**Target:** lysozyme inhibitor LprI family protein from Nostocales (the sequence may be one domain of it): MNVCTQLSYQNADQKLNQVYQQLLPKLEKSRRQKLIFAQQAWIKFRDTSCEFEKSRYEQGSIVATVYLTCLEKTTKQRTQQLQEYLKPDP
**Starting design**, a 91-residue minibinder: MSEIERAIREIAEALLEVIEEAARRNPGYRMLYQDMAEDLRESRDEGEIDPDEAREVLRHFVDFIRFLKDSLSPEVREVLDEIERRLRELE

Structure prediction before any mutation:
């Protein structure tokens, strides 16, 4: 169970990294630095939010499943946000 | 080069070494570490720096690296402690 959930999160993370790495070199330095800061803040938010989600449970495999599912969901949402930046301006 | 600028450049070089070691120890965060390293290398190549901006960037990176604490050895944490101390001394 947790192996499948871990793989799903890893796939979402790899996709996010692909989109992020496509976006970074398109930006001039000052904007790249702002994106780096934004990504770092987002990782802190993701991790602490998912710790909050799992805190509803004390023990067992449900704790890891809740945490990894939360990580996957938030990571997919971030990927969509970053993909919007790759689209040409309207 | 001013004394403050020299100190900032020394701190940035020390932080770059920390980032490179952390990237080797934690492949899952390698890309995040590499982004910071590239930013520091670009700043190193600039002729003049704004000390307040440079301190802010270095402090921000130190804070983020500490957040990823599971990737850090005791030796790396000691270097980060020294870097943070030096940053505070620059006001």
């Amino acid at each position: 169970m947790n192996v499948c959930t871990q793989l799903s999160y890893q796939n979402a993370d790899q996709k996010l990294n692909q989109v992020y790495q496509q976006l970074l070199p398109k930006l001039e330095k000052s904007r790249r630095q702002k994106l780096i800061f934004a990504q770092q803040a987002w990782i802190k938010f993701r991790d602490t939010s998912c710790e909050f989600e799992k805190s509803r449970y004390e023990q067992g495999s449900i704790v890891a499943t809740v945490y990894l599912t939360c990580l996957e969901k938030t990571t997919k949402q971030r990927t969509q946000q970053l993909q919007e930046y790759l689209k040409p301006d309207p | 080069m001013s004394e403050i600028e020299r100190a900032i450049r020394e701190i940035a070089e020390a932080l770059l070494e920390v980032i490179e070691e952390a990237a080797r120890r934690n492949p899952g965060y390698r890309m995040l570490y590499q982004d910071m390293a590239e930013d520091l290398r670009e700043s190193r190549d600039e002729g003049e720096i704004d000390p307040d901006e440079a301190r802010e960037v270095l402090r921000h990176f130190v804070d983020f690296i500490r957040f990823l604490k599971d990737s850090l050895s005791p030796e790396v944490r000691e270097v980060l402690d020294e870097i943070e101390r030096r940053l505070r001394e620059l006001e």

The structures and binding effects described here all come from computational prediction; none has been measured.

## Asp35Ser

Asp35Ser, on the binder's helix 2, was predicted to boost binding, and the mutant became the incumbent. Asp35 had hydrogen-bonded to the target's Tyr20 and lain against Tyr20 and Ile36; Ser35 kept all of this. Losing a negative charge beside the greasy Ile36 may have helped. Elsewhere, binder Tyr29 gained a hydrogen bond to target Asp47, and binder Leu32 reached Gln39 and Gln40.

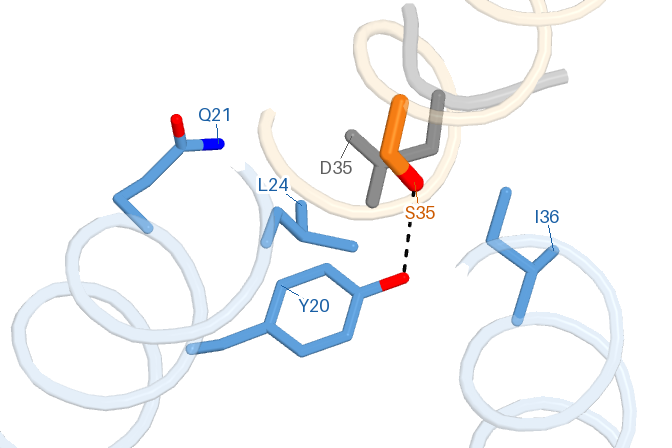
Asp35Ser is shown with the old side chain in gray, the new one in orange, and target residues Tyr20, Gln21, Leu24 and Ile36 in blue. The close-ups each come from a single predicted structure, whose polar contacts are dashed; some don't hold up in repeat predictions, and the text doesn't count them.

## Tyr29Arg/Phe64Ala

Tyr29Arg on helix 2 and Phe64Ala on helix 3 were tried together, and the pair was far inferior by the score, so the incumbent stayed. Tyr29 had packed against target Ile43 and hydrogen-bonded to Asp47; Arg29 instead sat near the target's Arg46, a like charge. Phe64 had covered Gln40 and Ile43, but the small Ala64 kept only Gln40. Either change could have contributed.

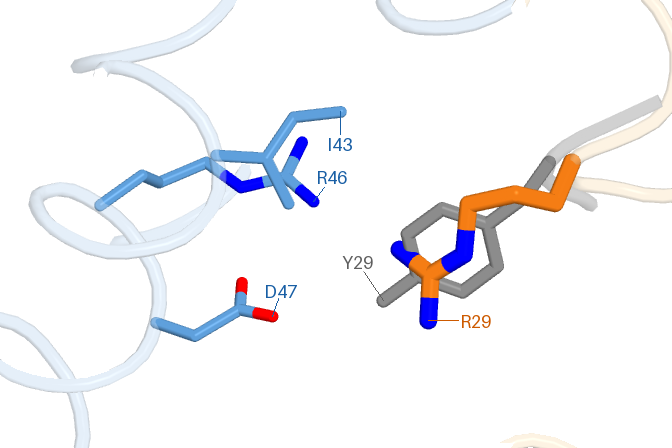
Tyr29Arg is shown with target residues Ile43, Arg46 and Asp47.

## Glu42Tyr/Phe64Asn

With Glu42Tyr on helix 2 and Phe64Asn on helix 3, binding was predicted to drop sharply, and the incumbent was kept. Glu42 had formed a salt bridge with target Arg32 and packed against Lys29, while Phe64 had covered Gln40 and Ile43. The mutant's placement on the target was too uncertain to read new contacts. Loss of negative charge facing two basic residues, loss of an aromatic ring, or both may lie behind the result.

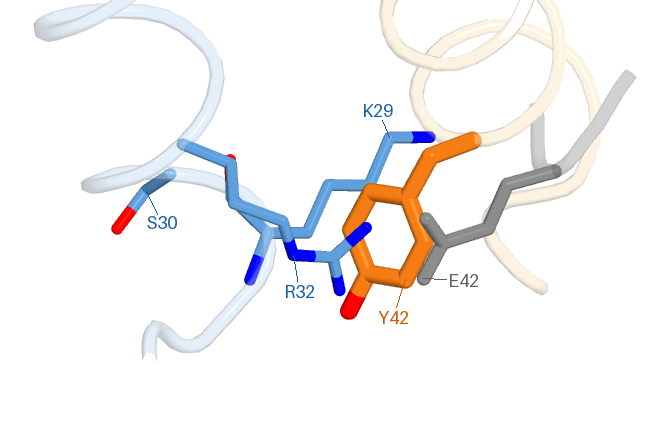
Glu42Tyr, laid onto the earlier design's pose, is shown near target residues Lys29, Ser30 and Arg32.

## His60Asn/Phe64Leu

His60Asn and Phe64Leu, both on helix 3, were together expected to hurt binding badly; the incumbent stood. His60 had rested against the target's Phe37, and Phe64 against Gln40 and Ile43. No reliable placement emerged for the mutant, so its contacts cannot explain the drop. Leu64 is still greasy but lacks the aromatic ring, which may matter; the pair does not separate the two swaps.

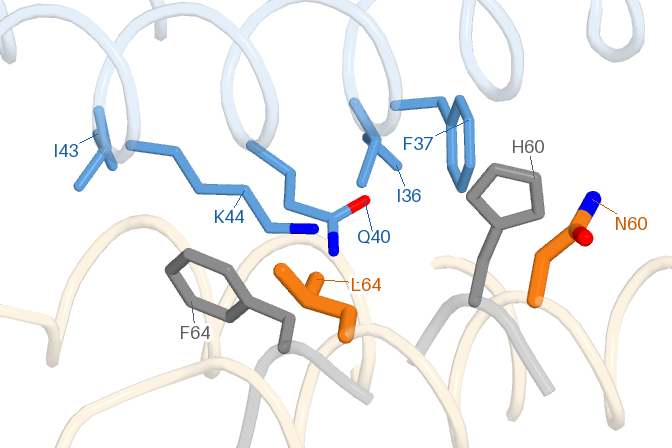
Phe64Leu and His60Asn are shown with target residues Ile36, Phe37, Gln40, Ile43 and Lys44.

## Glu42Lys/Glu46Arg

Glu42Lys and Glu46Arg reversed two charges on helix 2, and the mutant was inferior by the score, leaving the incumbent in place. Glu42 had bridged to target Arg32 and Glu46 to target Lys29. The new Lys42 and Arg46 faced those same residues with matching positive charge, a likely source of repulsion. Binder Asp39 picked up a salt bridge with Arg32, evidently not enough to compensate.

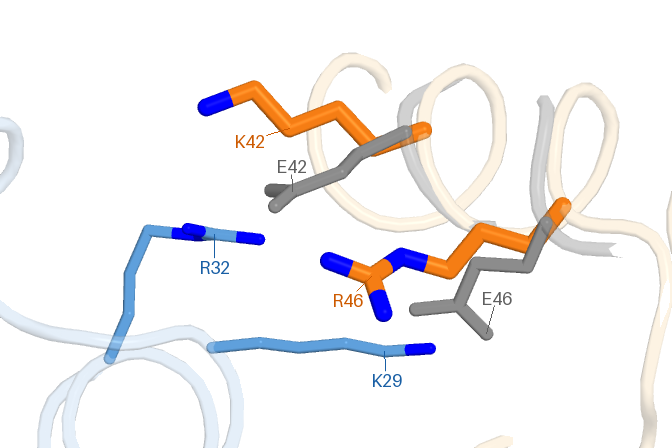
Glu42Lys and Glu46Arg are shown with target residues Lys29 and Arg32.

## Gly28Asn/Phe64Gln

Gly28Asn on helix 2, joined with Phe64Gln on helix 3, was predicted to diminish binding by a large margin, and the incumbent was retained. Gly28 had made only slight contact with target Asp13, whereas Phe64 had packed against Gln40 and Ile43. The mutant's pose was again uncertain. Exchanging a greasy ring for a polar chain beside Ile43 is a plausible cause, though Asn28 cannot be cleared.

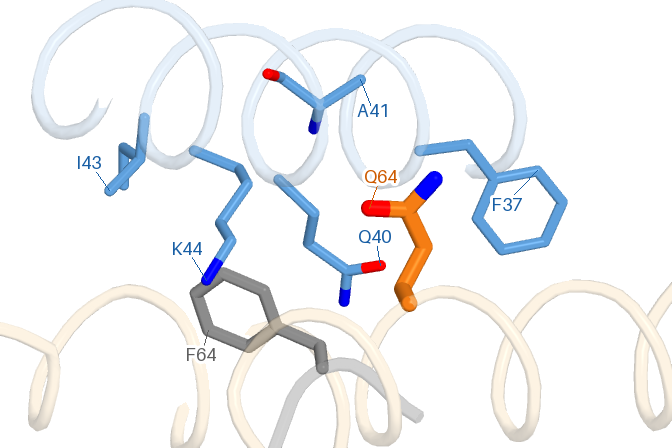
Phe64Gln is shown with target residues Phe37, Gln40, Ala41, Ile43 and Lys44.

## Tyr29Ile/Ser35Gly

Tyr29Ile and Ser35Gly, both on helix 2, made a mutant far inferior by the score, and the incumbent did not change. Tyr29 had touched target Ile43 and hydrogen-bonded to Asp47; Ile29 held no lasting contact. Ser35 had hydrogen-bonded to Tyr20, but Gly35, with no side chain to offer, only grazed Ile36. Both sites lost contacts, so the blame cannot be divided.

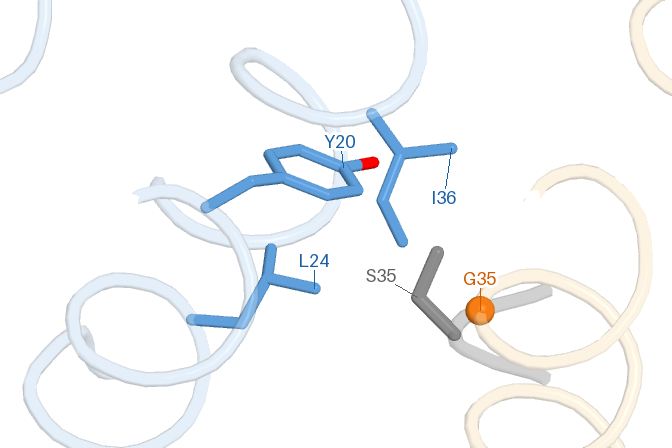
Ser35Gly is shown with target residues Tyr20, Leu24 and Ile36.

## Phe64Asn

Phe64Asn on helix 3, this time alone, was expected to hurt binding severely, so the incumbent remained. Phe64 had packed against target Gln40 and Ile43; Asn64 kept Gln40 but lost Ile43. A small polar side chain probably cannot replace the greasy ring there. Binder Phe61 moved onto Gln40 without rescuing the prediction. This swap alone was enough for a large predicted loss, though Glu42Tyr remains unresolved.

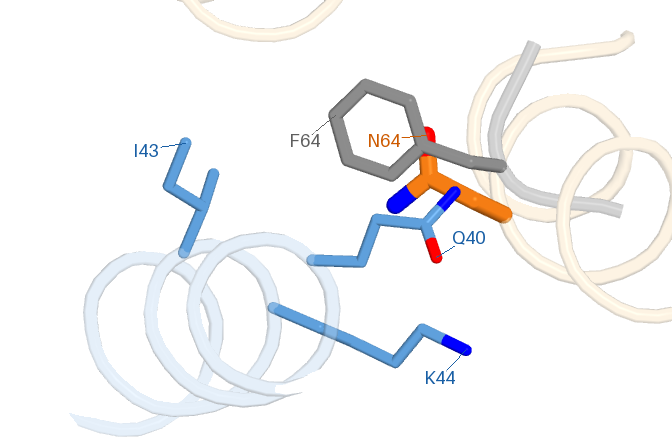
Phe64Asn is shown with target residues Gln40, Ile43 and Lys44.

## Phe61His

Phe61His, one turn earlier on helix 3, was superior by the score and became the new incumbent. Phe61 had packed against the target's Ile36 and Phe37. His61 gave up those contacts and hydrogen-bonded to Gln40 instead. A ring that can also hydrogen-bond may suit this polar neighbor better than a purely greasy one.

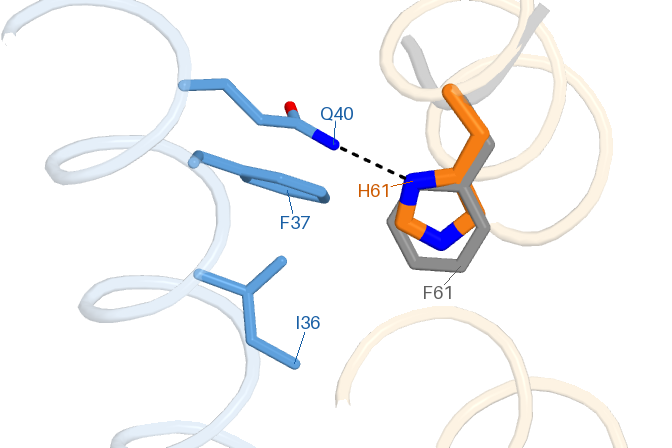
Phe61His is shown with target residues Ile36, Phe37 and Gln40.

## Met31Pro/Phe67His

Met31Pro on helix 2 and Phe67His on helix 3 were together predicted to boost binding, and the mutant was carried forward. Pro31 held Met31's contacts with target Asn17 and Gln21, while the backbone of binder Gly28 gained a hydrogen bond to Asn17. His67 stayed against Lys44 and Asp47, left Thr48, and added a hydrogen bond to Asp47, a sensible partner for an acidic residue. Hydrogen bonds from Tyr29 to Asp47 and from Ser43 to Lys29 disappeared. The gain belongs to the pair.

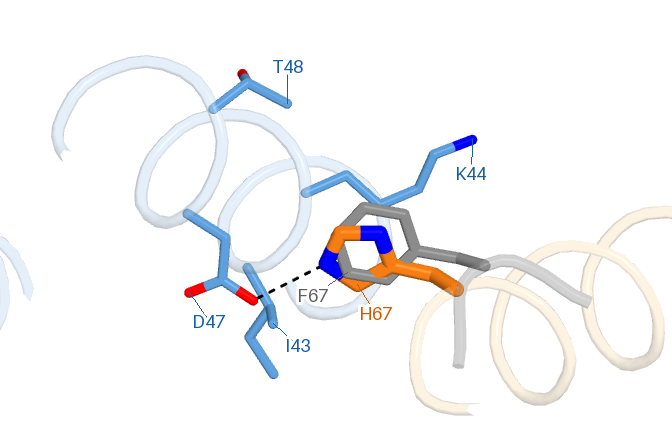
Phe67His is shown with target residues Ile43, Lys44, Asp47 and Thr48.

## Ile4Arg

Ile4Arg, on helix 1, was predicted to leave binding about unchanged, and the incumbent stayed. Neither Ile4 nor Arg4 made a steady contact with the target, which fits the flat result. Binder Ser43 regained its hydrogen bond to target Lys29 and Val57 reached Gln33, with no clear benefit to the score.

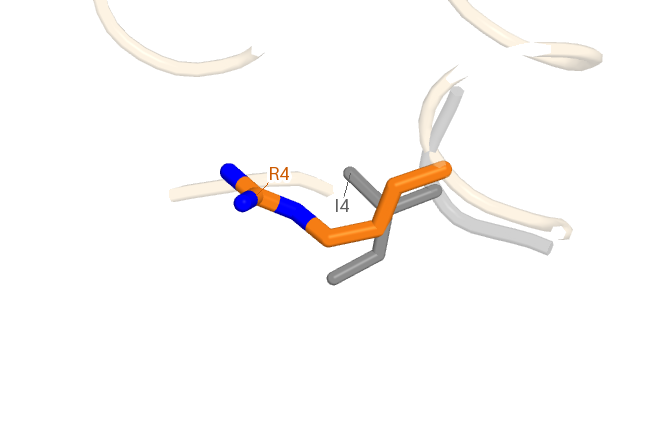
Ile4Arg is shown, with no target residue close enough to be drawn.

## Glu46Met

Glu46Met on helix 2 came out roughly level with the incumbent by the score and was not carried forward. Glu46 had formed a salt bridge with target Lys29, which Met46 merely brushed. Binder Asp39 took up a salt bridge with the same lysine, and that replacement may explain why so little changed.

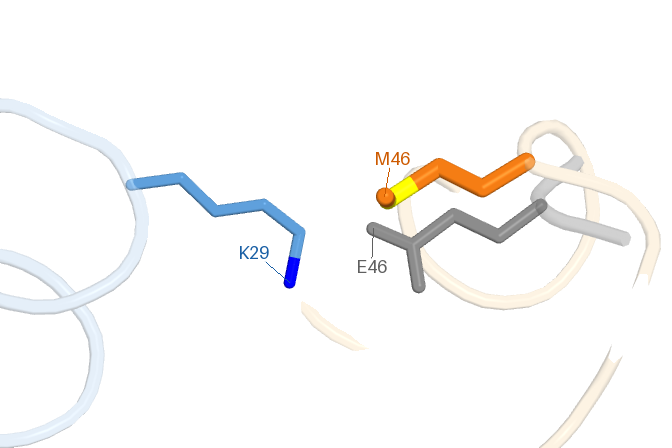
Glu46Met is shown with target residue Lys29.

## Tyr29Arg/Asp39Leu

Tyr29Arg and Asp39Leu, both on helix 2, were together expected to help binding, and this mutant became the incumbent. Tyr29 had packed against target Ile43 and hydrogen-bonded to Arg46. Arg29 kept Ile43 and formed a salt bridge with Asp13, despite the like charge of nearby Arg46. Asp39 had held Gln33 by a hydrogen bond; Leu39 packed against Lys29, Gln33 and Ile36. Opposite charge at one site and greasy contact at the other may both have contributed, but neither was isolated.

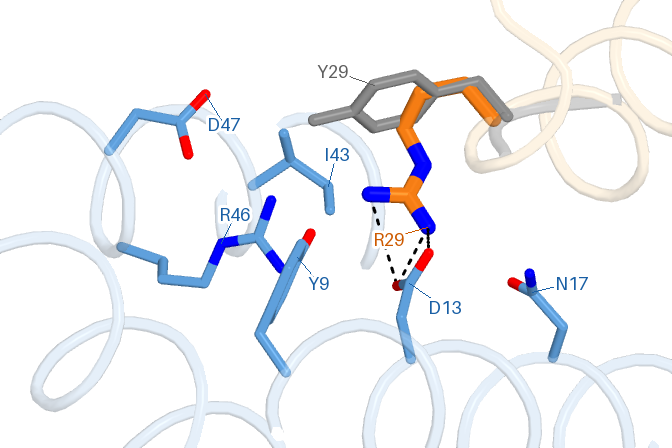
Tyr29Arg is shown with target residues Tyr9, Asp13, Asn17, Ile43, Arg46 and Asp47.

## Leu32Ala/Leu68Phe

Leu32Ala on helix 2 and Leu68Phe on helix 3 were together far inferior by the score, and the incumbent held. Leu32 had packed against target Tyr20, Gln39 and Gln40; Ala32 was probably too small to do so. Phe68 gained contact with Ile43, but Arg29 lost both Ile43 and its salt bridge with Asp13, and Gly28's backbone lost Asn17.

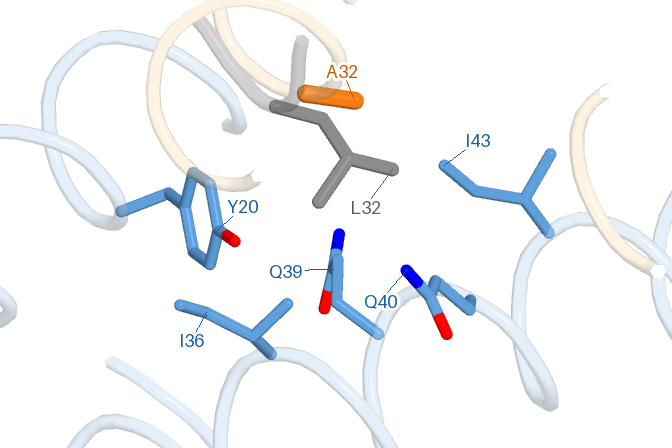
Leu32Ala is shown with target residues Tyr20, Ile36, Gln39, Gln40 and Ile43.

## His60Phe

His60Phe on helix 3 was predicted to make no real difference, so the incumbent was kept. His60 and Phe60 both packed against the target's Phe37. One aromatic ring replaced another, which probably explains the similar result.

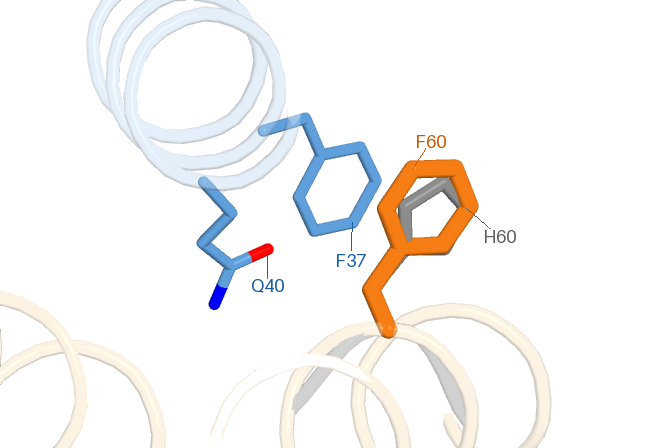
His60Phe is shown with target residues Phe37 and Gln40.

## His60Thr

His60Thr, at the same helix 3 site, also scored about even with the incumbent, which stayed. Thr60 still rested against target Phe37, so an aromatic ring seems unnecessary here. Binder Met36 gained contact with Gln40 while Val57 lost Gln33.

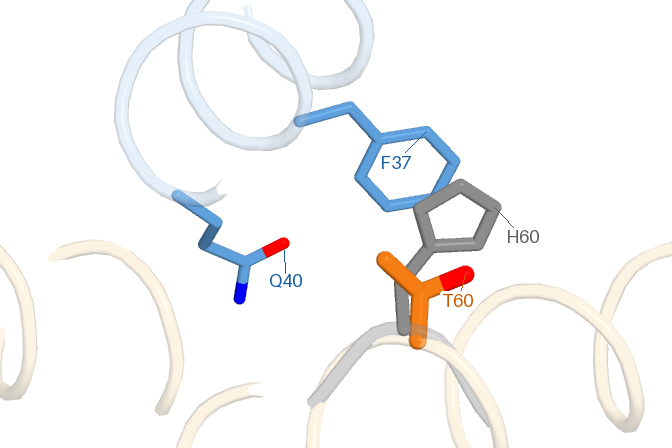
His60Thr is shown with target residues Phe37 and Gln40.

## Leu32Ala

Leu32Ala on helix 2, now without a partner, was predicted to diminish binding greatly, and the incumbent remained. Ala32 held none of Leu32's contacts with target Tyr20, Gln39 and Gln40, most likely for want of size. The nearby Gly28 and Arg29 contacts vanished as they had in the double mutant, so this swap alone sufficed for a large predicted loss.

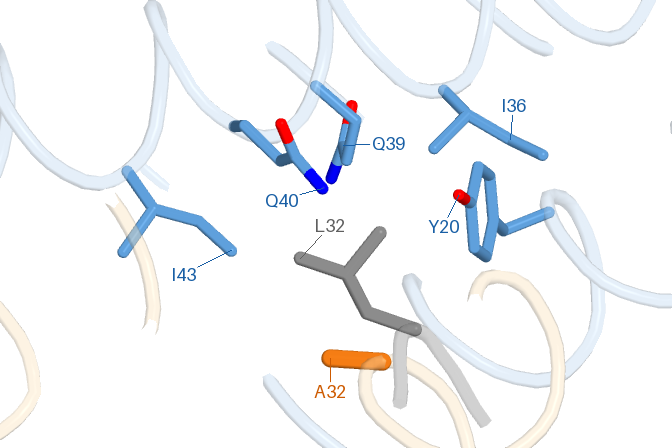
Leu32Ala, as a single swap, is shown with target residues Tyr20, Ile36, Gln39, Gln40 and Ile43.

## Pro31Ser

Pro31Ser on helix 2 was expected to hurt binding badly, and the incumbent stayed. Pro31 had packed against target Asn17 and Gln21. Ser31 kept Gln21 and hydrogen-bonded to Asn17, yet Leu32 lost Gln40. The contacts account for only part of such a large drop; reduced greasy surface may be another part.

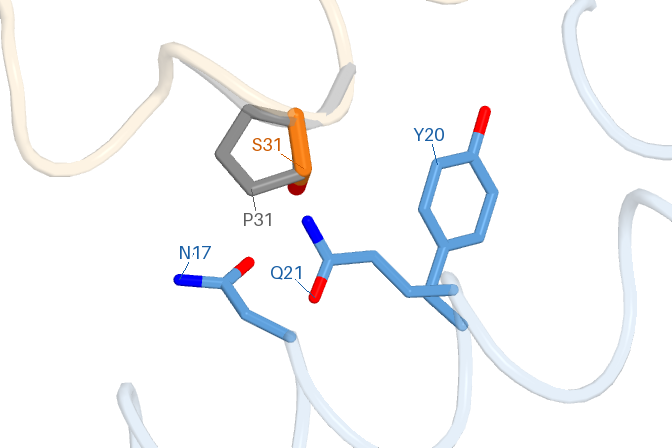
Pro31Ser is shown with target residues Asn17, Tyr20 and Gln21.

## Pro31Val/His60Asn

Pro31Val on helix 2 and His60Asn on helix 3 were together inferior by the score, so the incumbent was retained. Val31 covered target Asn17, Gln21 and also Tyr20, and Asn60 still met Phe37. However, Gly28's backbone lost Asn17, and Arg29 lost Asp13 and Ile43. Those neighboring losses may outweigh the added contact, though the pair leaves the cause open.

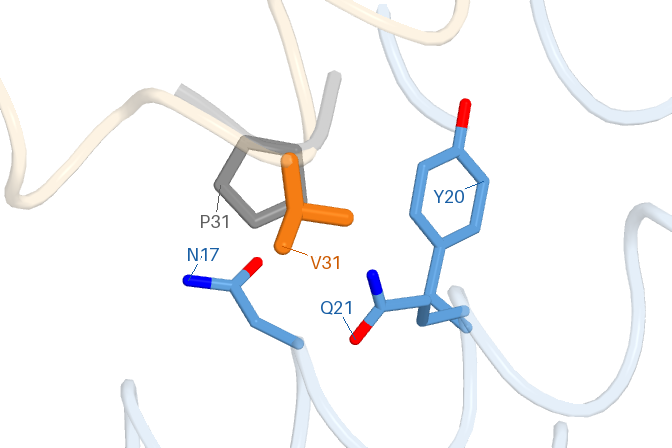
Pro31Val is shown with target residues Asn17, Tyr20 and Gln21.

## The best design

The overall best was the Tyr29Arg/Asp39Leu mutant, which also carried Asp35Ser, Phe61His, Met31Pro and Phe67His. It was predicted to bind far better than the starting design.

Final design: MSEIERAIREIAEALLEVIEEAARRNPGRRPLYQSMAELLRESRDEGEIDPDEAREVLRHHVDFIRHLKDSLSPEVREVLDEIERRLRELE

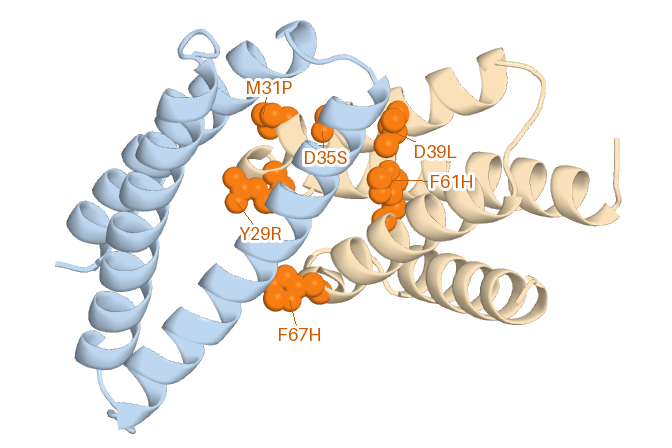
The whole final complex is shown with the target in pale blue, the binder in pale orange, and the side chains changed from the start as orange spheres.

## What this target wants from a binder

The predictions favor two binder helices carrying the interface. On helix 3, position 64 wants phenylalanine against Gln40 and Ile43: asparagine alone was predicted to be far worse, and alanine, leucine and glutamine fared badly in pairs. On helix 2, position 32 wants leucine's bulk against Tyr20, Gln39 and Gln40; alanine falls short. Proline is favored at 31 over serine, and probably over valine, which was tested only with a second swap.

Small or polar side chains suit other places. Serine at 35 was favored over aspartate, and histidine at 61 over phenylalanine. Histidine at 67, arginine at 29 near Asp13 and leucine at 39 look promising, but each gained its place in a pair.

Near Lys29 and Arg32, glutamates at 42 and 46 are the sensible choice, and positive charge is best avoided. Methionine at 46 was tolerated, but only while Asp39 was there to take over the salt bridge. Position 60 accepts histidine, phenylalanine or threonine against Phe37, and position 4, away from the target, offers little leverage.